# Mutating a nanobody against a DUF600 protein

Our target was the DUF600 domain-containing protein from Capnocytophaga canimorsus.

Target sequence: MNTIEKHLTELCKKAIGEVSSEYWENISINITAIRKFVEVKAFYEEKGNFISFGSDVAFEALKLREEMYKLSPEKGAWFSAFLTIESNGQFHTHFEYDEKPKFDIEPSKEKYIDDLKTFPREEHLIPQWLKDIINS

Starting nanobody, numbered sequentially along the chain: QVQLQESGGGLVQSGGSLRLSCAASRNLLSFAKMGWYRQAPGNQRELVASINFNGKIRYVDSVKGRFTISRDIAENTVYLQMNSLNPEDTAVYYCKGEEVGSQRLHRYWGKGTQVTVSS

In silico complex, binder last:
Amino acid sequence: MNTIEKHLTELCKKAIGEVSSEYWENISINITAIRKFVEVKAFYEEKGNFISFGSDVAFEALKLREEMYKLSPEKGAWFSAFLTIESNGQFHTHFEYDEKPKFDIEPSKEKYIDDLKTFPREEHLIPQWLKDIINS
Amino acid sequence: QVQLQESGGGLVQSGGSLRLSCAASRNLLSFAKMGWYRQAPGNQRELVASINFNGKIRYVDSVKGRFTISRDIAENTVYLQMNSLNPEDTAVYYCKGEEVGSQRLHRYWGKGTQVTVSS
């Protein structure tokens, strides 16, 4: 198991361990991250109901973000991660490098600047919304 | 893959005790959520107790205070101590393992062990 898979597995293990139901049908874990500012929104589905749960995976998310950056530094670091686990056990993951992350509490301009300094990317891979924030 | 083997079932009088064991064929317990489920005839299989890889334990309300789940990681074995048994506890008891793997959960079930509680 490579380093990325290990960190992803640890994140998923910790999140699944917070689910109080033994009969969930789907688990969704949505993460936004800029520097050390992380929001985690987690839900599971059971009998047609969507139930939010608390998940203390901010540290694991930051480690995953750092390790993924090390592997492909030209792309920078992802801003959002969308993880789902189906009832059959199948995982689905999507890491979003381009769309602006949706925070409930918007990080300051300085956080975005610091993030790009910490996780630089090639100029043509910097999304316009981030250029706009930095130059505002 | 992983094999789970239950033992310790049998016939016991109401008020009695049994200890169930579930042996895993490899080092599983450090990485997996383990659980005991039961199924009586005509009913759905239901959770009895579970223990997560981090040691967090859950019980269904009907067994709280009577049943105790535990594990011995070195022996790859999870246990269910069943005290103050009553006829409503009669069921086939199954061991379940749930391991987070690369890109999926893996689930393992034992074949079950019969527990019968006579009045």

Every structure and binding outcome here was computed by a model, not measured.

## The target's strands and neighboring helix

We began with two nanobody mutations, Arg58 to Ser and Leu105 to Pro. Arg58, in CDR2, had hydrogen-bonded to the target's Val19 backbone. Leu105, in CDR3, had nestled among the target's Ile16, Trp24, Ile85, Gly89 and Phe91, pairing backbones with Gly89.

The prediction was far looser binding, so the starting sequence remained our working design. The mutant could not be placed reliably. Proline lacks an amide hydrogen and may have broken the backbone pairing, though losing Arg58 could also have mattered.

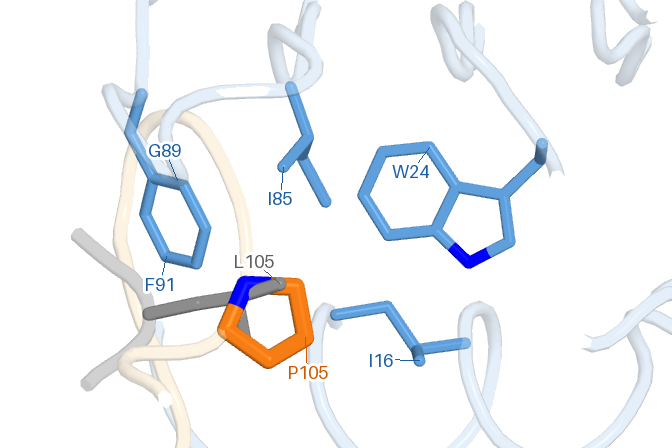
Leu105 to Pro, laid onto the earlier pose by target Ile16, Trp24 and Phe91, with the old side chain gray, the new orange and target residues blue. Only one of the repeated predictions is pictured each time, with dashes for its possible hydrogen bonds; a bond that most other predictions lack is treated as absent in the text.

Next came Phe53 to Tyr in CDR2 and Gln103 to Asn in CDR3. Phe53 had leaned on the target's Lys13, and Gln103 had shared a backbone hydrogen bond with its Phe91.

Predicted affinity rose, and we carried both forward. Tyr53 still rested on Lys13, while Asn103 only grazed Phe91, so the contacts did not explain the gain.

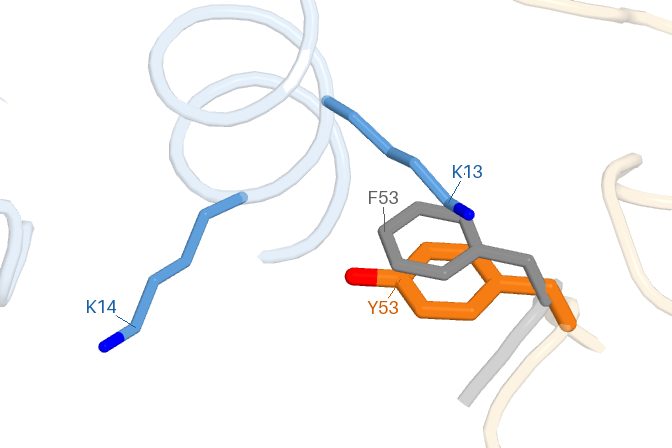
Phe53 to Tyr, beside target Lys13 and Lys14.

Glu98 to Leu changed a CDR3 residue that had no consistent contact with the target.

Scored against the target, this mutant showed a large predicted gain and became the working design. Leu98 met the target's Ile16. The nanobody's Ala32 also settled against Lys13 and Ile16, and its Leu29 backbone bonded to Lys13, although its Arg58 lost a bond to the target's Ser20 backbone. Removing a charge beside a hydrophobic patch plausibly let the loops sit closer.

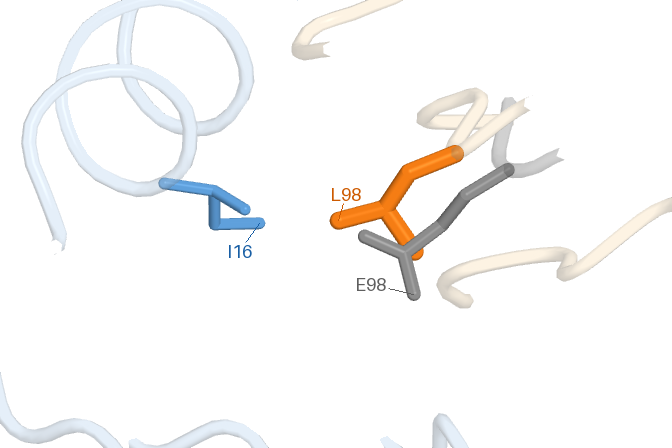
Glu98 to Leu, beside target Ile16.

We then tried Asn52 to Gln in CDR2 with Gly101 to Tyr in CDR3. Asn52 had lain against the target's Gly17, hydrogen-bonding to its backbone, while Gly101 had brushed target Thr9 and Phe91.

The modelled interface became much weaker, and we kept neither. Gln52 preserved the Gly17 contacts and Tyr101 reached the target's Met1. Despite new polar contacts elsewhere, the nanobody's Tyr53 left target Gly17 and Glu18, and its Leu98 left Ile16. Added bulk at either position may have shifted the fit along the helix.

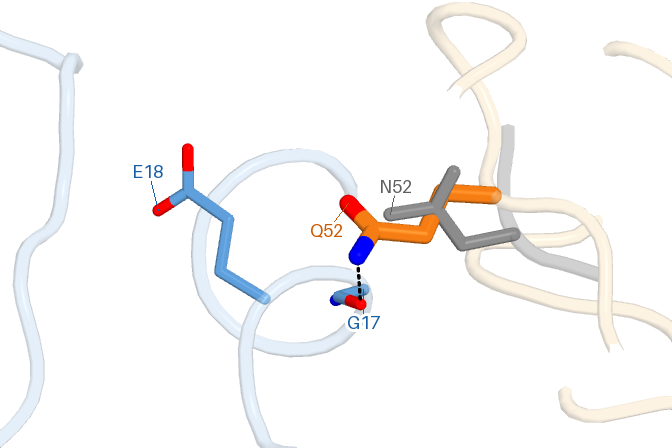
Asn52 to Gln, near target Gly17 and Glu18.

Another mutant paired Arg104 to Tyr with Leu105 to Trp in CDR3. Arg104 had bonded to the target's Asn88 backbone and touched Gly89, while Leu105 had contacted its Trp24, Ile85 and Gly89.

Binding was predicted to be much like that of the working design, which stayed. Tyr104 lost the Asn88 bond, but Trp105 kept the Gly89 pairing, covered Ile16 and Trp24, and bonded to the target's Glu86 backbone. Gains and losses may have cancelled.

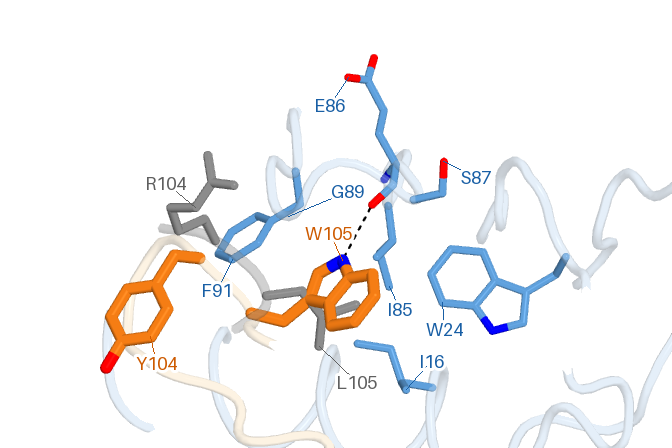
Leu105 to Trp and Arg104 to Tyr, with target Ile16, Trp24, Glu86 and Gly89.

## The helix end and the loop beyond

What about Lys33 to His, in CDR1? The lysine had formed a salt bridge with the target's Glu22 and a hydrogen bond to its Val19 backbone.

Predicted affinity fell, so lysine stayed. His33 bonded to the target backbone at Ile16, Gly17 and Val19, but the salt bridge was gone. A shorter, mostly neutral side chain apparently could not replace that charge pairing.

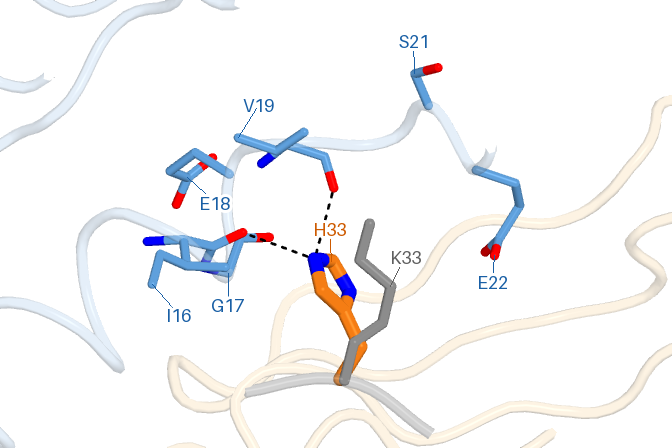
Lys33 to His, with target Ile16, Gly17, Val19 and Glu22.

Asn54 to Arg altered a CDR2 residue with no regular partner on the target.

The computed affinity was essentially unchanged, and we kept asparagine. Arg54 did form a salt bridge with the target's Glu18, but perhaps that only repaid the cost of desolvating and ordering a flexible side chain.

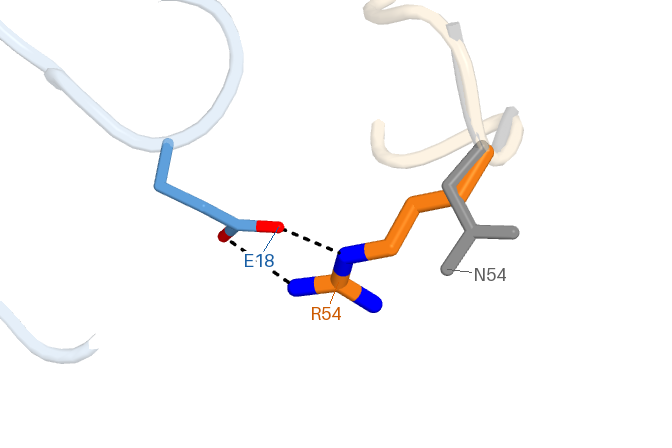
Asn54 to Arg, beside target Glu18.

## Along the helix face

Ser30 to Thr in CDR1 came with Gly101 to Gln in CDR3. Both original residues had only skimmed the target, Ser30 at Lys13 and Gly101 at Thr9 and Phe91.

The predicted interface became neither stronger nor weaker, and the working design stood. Thr30 remained peripheral and Gln101 found no lasting partner, which probably explained the indifference.

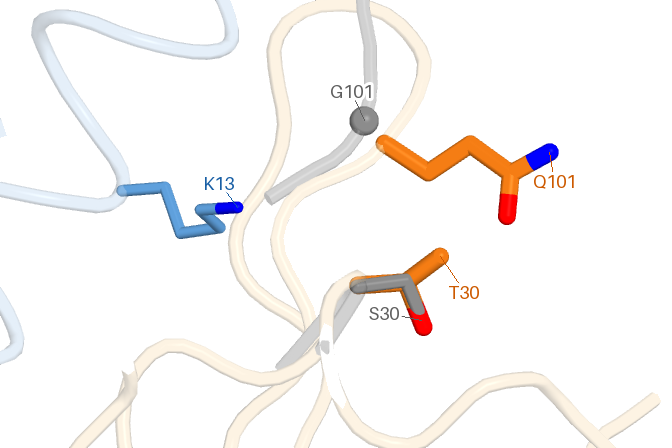
Gly101 to Gln and Ser30 to Thr, with target Lys13.

We returned to CDR2 for Tyr53 to Ile. In the working design, the tyrosine lay against the target's Lys14 and Gly17 and hydrogen-bonded to its Glu18.

Modelled binding was about as tight as before, and tyrosine stayed. Ile53 rested on target Lys13 and Lys14. Some packing was lost elsewhere, while the nanobody's Lys56 and Lys96 gained salt bridges to Glu18 and Glu22 respectively, possibly compensating.

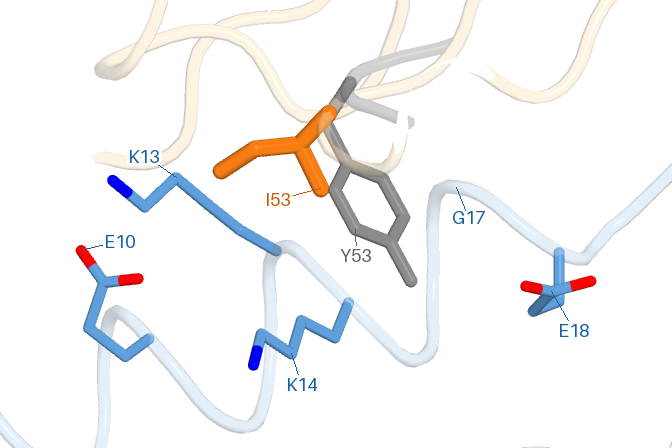
Tyr53 to Ile, with target Lys13, Lys14, Gly17 and Glu18.

Two CDR3 mutations followed, Glu99 to Leu and Ser102 to Asp. Glu99 had made no stable contact, and Ser102 had sat against the target's Glu5.

Predicted affinity improved, and both joined the working design. The contacts did not tell us why: Leu99 found no partner, Asp102 put a negative charge near the negative Glu5, and the nanobody's Leu98 slipped off Ile16. Neither mutation could be credited alone.

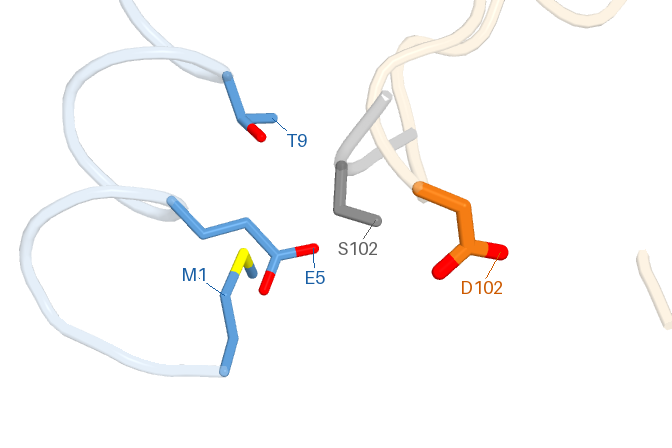
Ser102 to Asp, near target Met1, Glu5 and Thr9.

Then we had Leu29 to Glu in CDR1 with Lys96 to Asn in CDR3. Leu29 had bonded through its backbone to the target's Lys13, and Lys96 had just reached target Glu22.

Against the target, computed affinity held level, and neither was adopted. Asn96 made no persistent contact, and Glu29 kept the Lys13 bond, presumably because a backbone interaction asks little of the side chain.

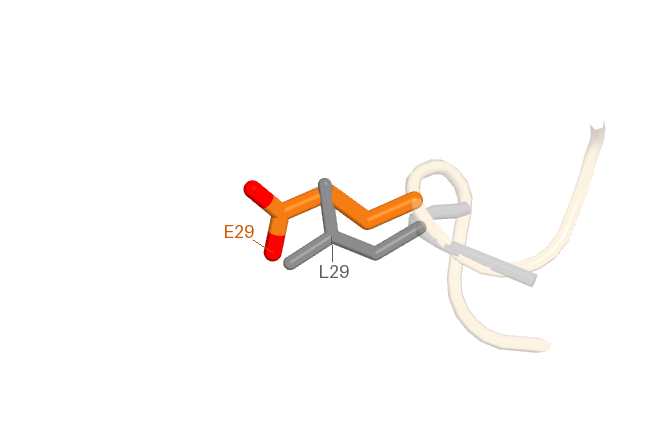
Leu29 to Glu, with no target residue close enough to draw.

Val100 to Ser changed a CDR3 residue tucked among the target's Thr9, Cys12, Lys13 and Phe91.

The interface was predicted to weaken, so we kept valine. Ser100 retained only the Lys13 contact. A small polar side chain probably left this largely nonpolar space between helix and strand underfilled.

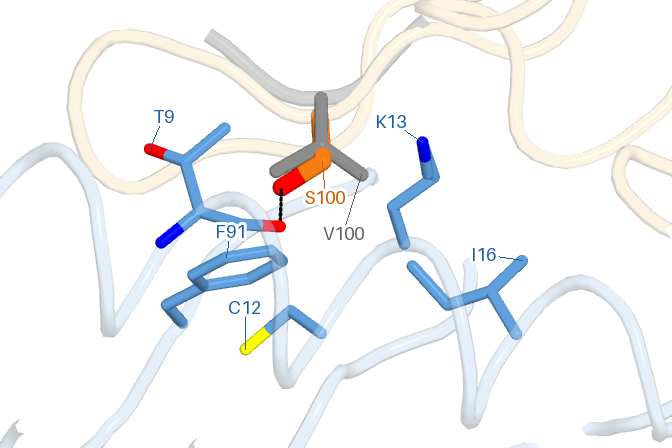
Val100 to Ser, among target Thr9, Cys12, Lys13 and Phe91.

## Around the target's Ile16

The next mutant combined Ser30 to Arg in CDR1 with Leu105 to Ile in CDR3. Ser30 had grazed the target's Lys13, while Leu105 had pressed against its Ile16, Trp24 and Gly89.

Binding was predicted to be looser, and both were dropped. Arg30 stayed marginal, while Ile105 kept leucine's contacts and added target Ile85 and Phe91, so lost contacts were no explanation. Isoleucine's branching near the backbone may have fitted awkwardly, or arginine may have been unwelcome near the positive Lys13.

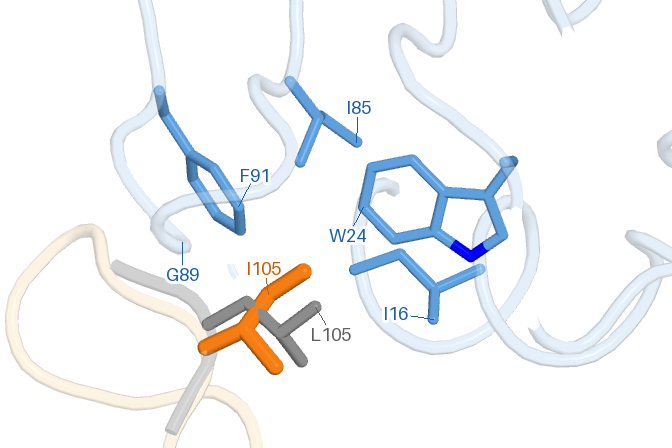
Leu105 to Ile, among target Ile16, Trp24, Ile85, Gly89 and Phe91.

Ala32 to Glu in CDR1 arrived with Tyr53 to Phe in CDR2. Ala32 had fitted against the target's Lys13 and Ile16. Tyr53 had covered its Lys13, Lys14 and Gly17 and bonded to Glu18.

Predicted affinity dropped steeply, and the working design stayed. No dependable complex emerged. Since the starting nanobody had accommodated Phe53, the likelier cause was a larger, charged residue forced against Ile16, though this pair could not establish that.

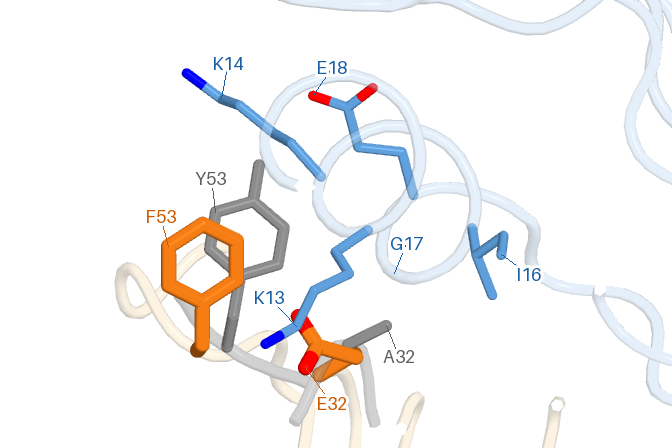
Ala32 to Glu and Tyr53 to Phe, with target Lys13, Ile16 and Glu18.

Back in CDR3, we tried Asn103 to Ser with Leu105 to Val. Asn103 had lightly touched the target's Glu5, Leu8 and Phe91, and Leu105 had rested on its Ile16, Trp24 and Gly89.

This mutant scored as a loss in predicted affinity and was set aside. Ser103 made only glancing contacts. Val105 kept the backbone pairing but no longer reached Trp24. Valine branches like isoleucine, so that shape may have suited the site poorly, although neither was tested alone.

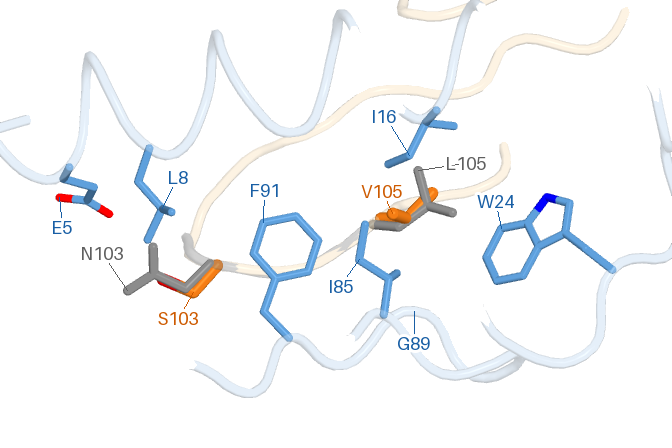
Leu105 to Val and Asn103 to Ser, with target Ile16, Trp24, Gly89 and Phe91.

Phe31 to Asp in CDR1 was paired with Asn52 to Phe in CDR2. Phe31 had only brushed the target's Lys13, whereas Asn52 had sat against its Gly17 and bonded to that backbone.

The interface was predicted to be far weaker, and we kept neither. There was no trustworthy structure to inspect. Phenylalanine could not supply asparagine's hydrogen bond and may have crowded Gly17, while losing Phe31 may have unsettled CDR1.

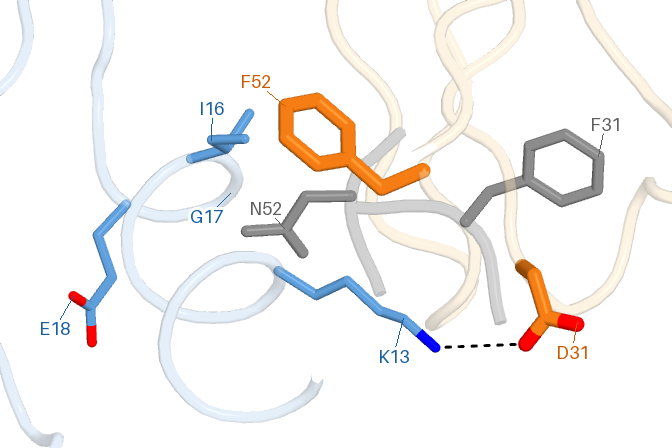
Asn52 to Phe and Phe31 to Asp, with target Lys13, Ile16, Gly17 and Glu18.

## The whole interface

The best design carried Phe53 to Tyr, Glu98 to Leu, Glu99 to Leu, Ser102 to Asp and Gln103 to Asn, and was predicted to bind far better than the start.

Its sequence: QVQLQESGGGLVQSGGSLRLSCAASRNLLSFAKMGWYRQAPGNQRELVASINYNGKIRYVDSVKGRFTISRDIAENTVYLQMNSLNPEDTAVYYCKGLLVGDNRLHRYWGKGTQVTVSS

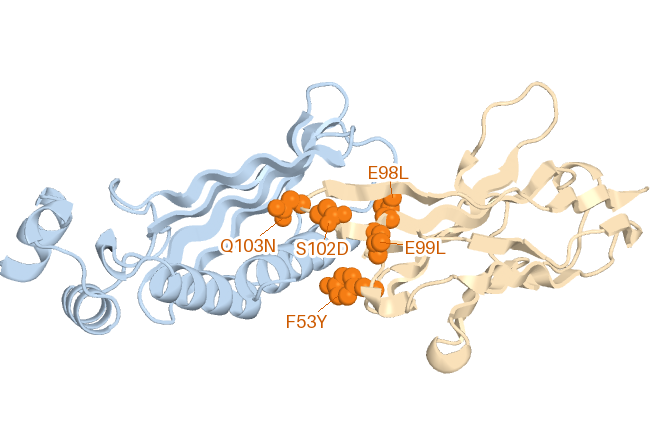
The final complex, with the target pale blue, the nanobody pale orange and side chains that differ from the start as orange spheres.

So what did this target want? The predictions favored nonpolar nanobody side chains around its Ile16, Trp24 and Phe91: a small alanine at 32, valine at 100, and leucine at 105 with its backbone paired to target Gly89. Tryptophan also seemed tolerated at 105. Leucine in place of glutamate at 98 gave the clearest gain, even though its direct contact did not persist.

Near the helix end, they favored lysine at 33 for the target's Glu22 and a compact asparagine at 52 for its Gly17 backbone. Position 53 accepted either tyrosine or isoleucine against the helix, and an extra salt bridge from 54 added nothing evident.

They argued against giving up the charge at 33 or the nonpolar packing at 100. Less certainly, because those mutations came in pairs, they also disfavored charge at 32, bulk at 52, and proline, isoleucine or valine at 105.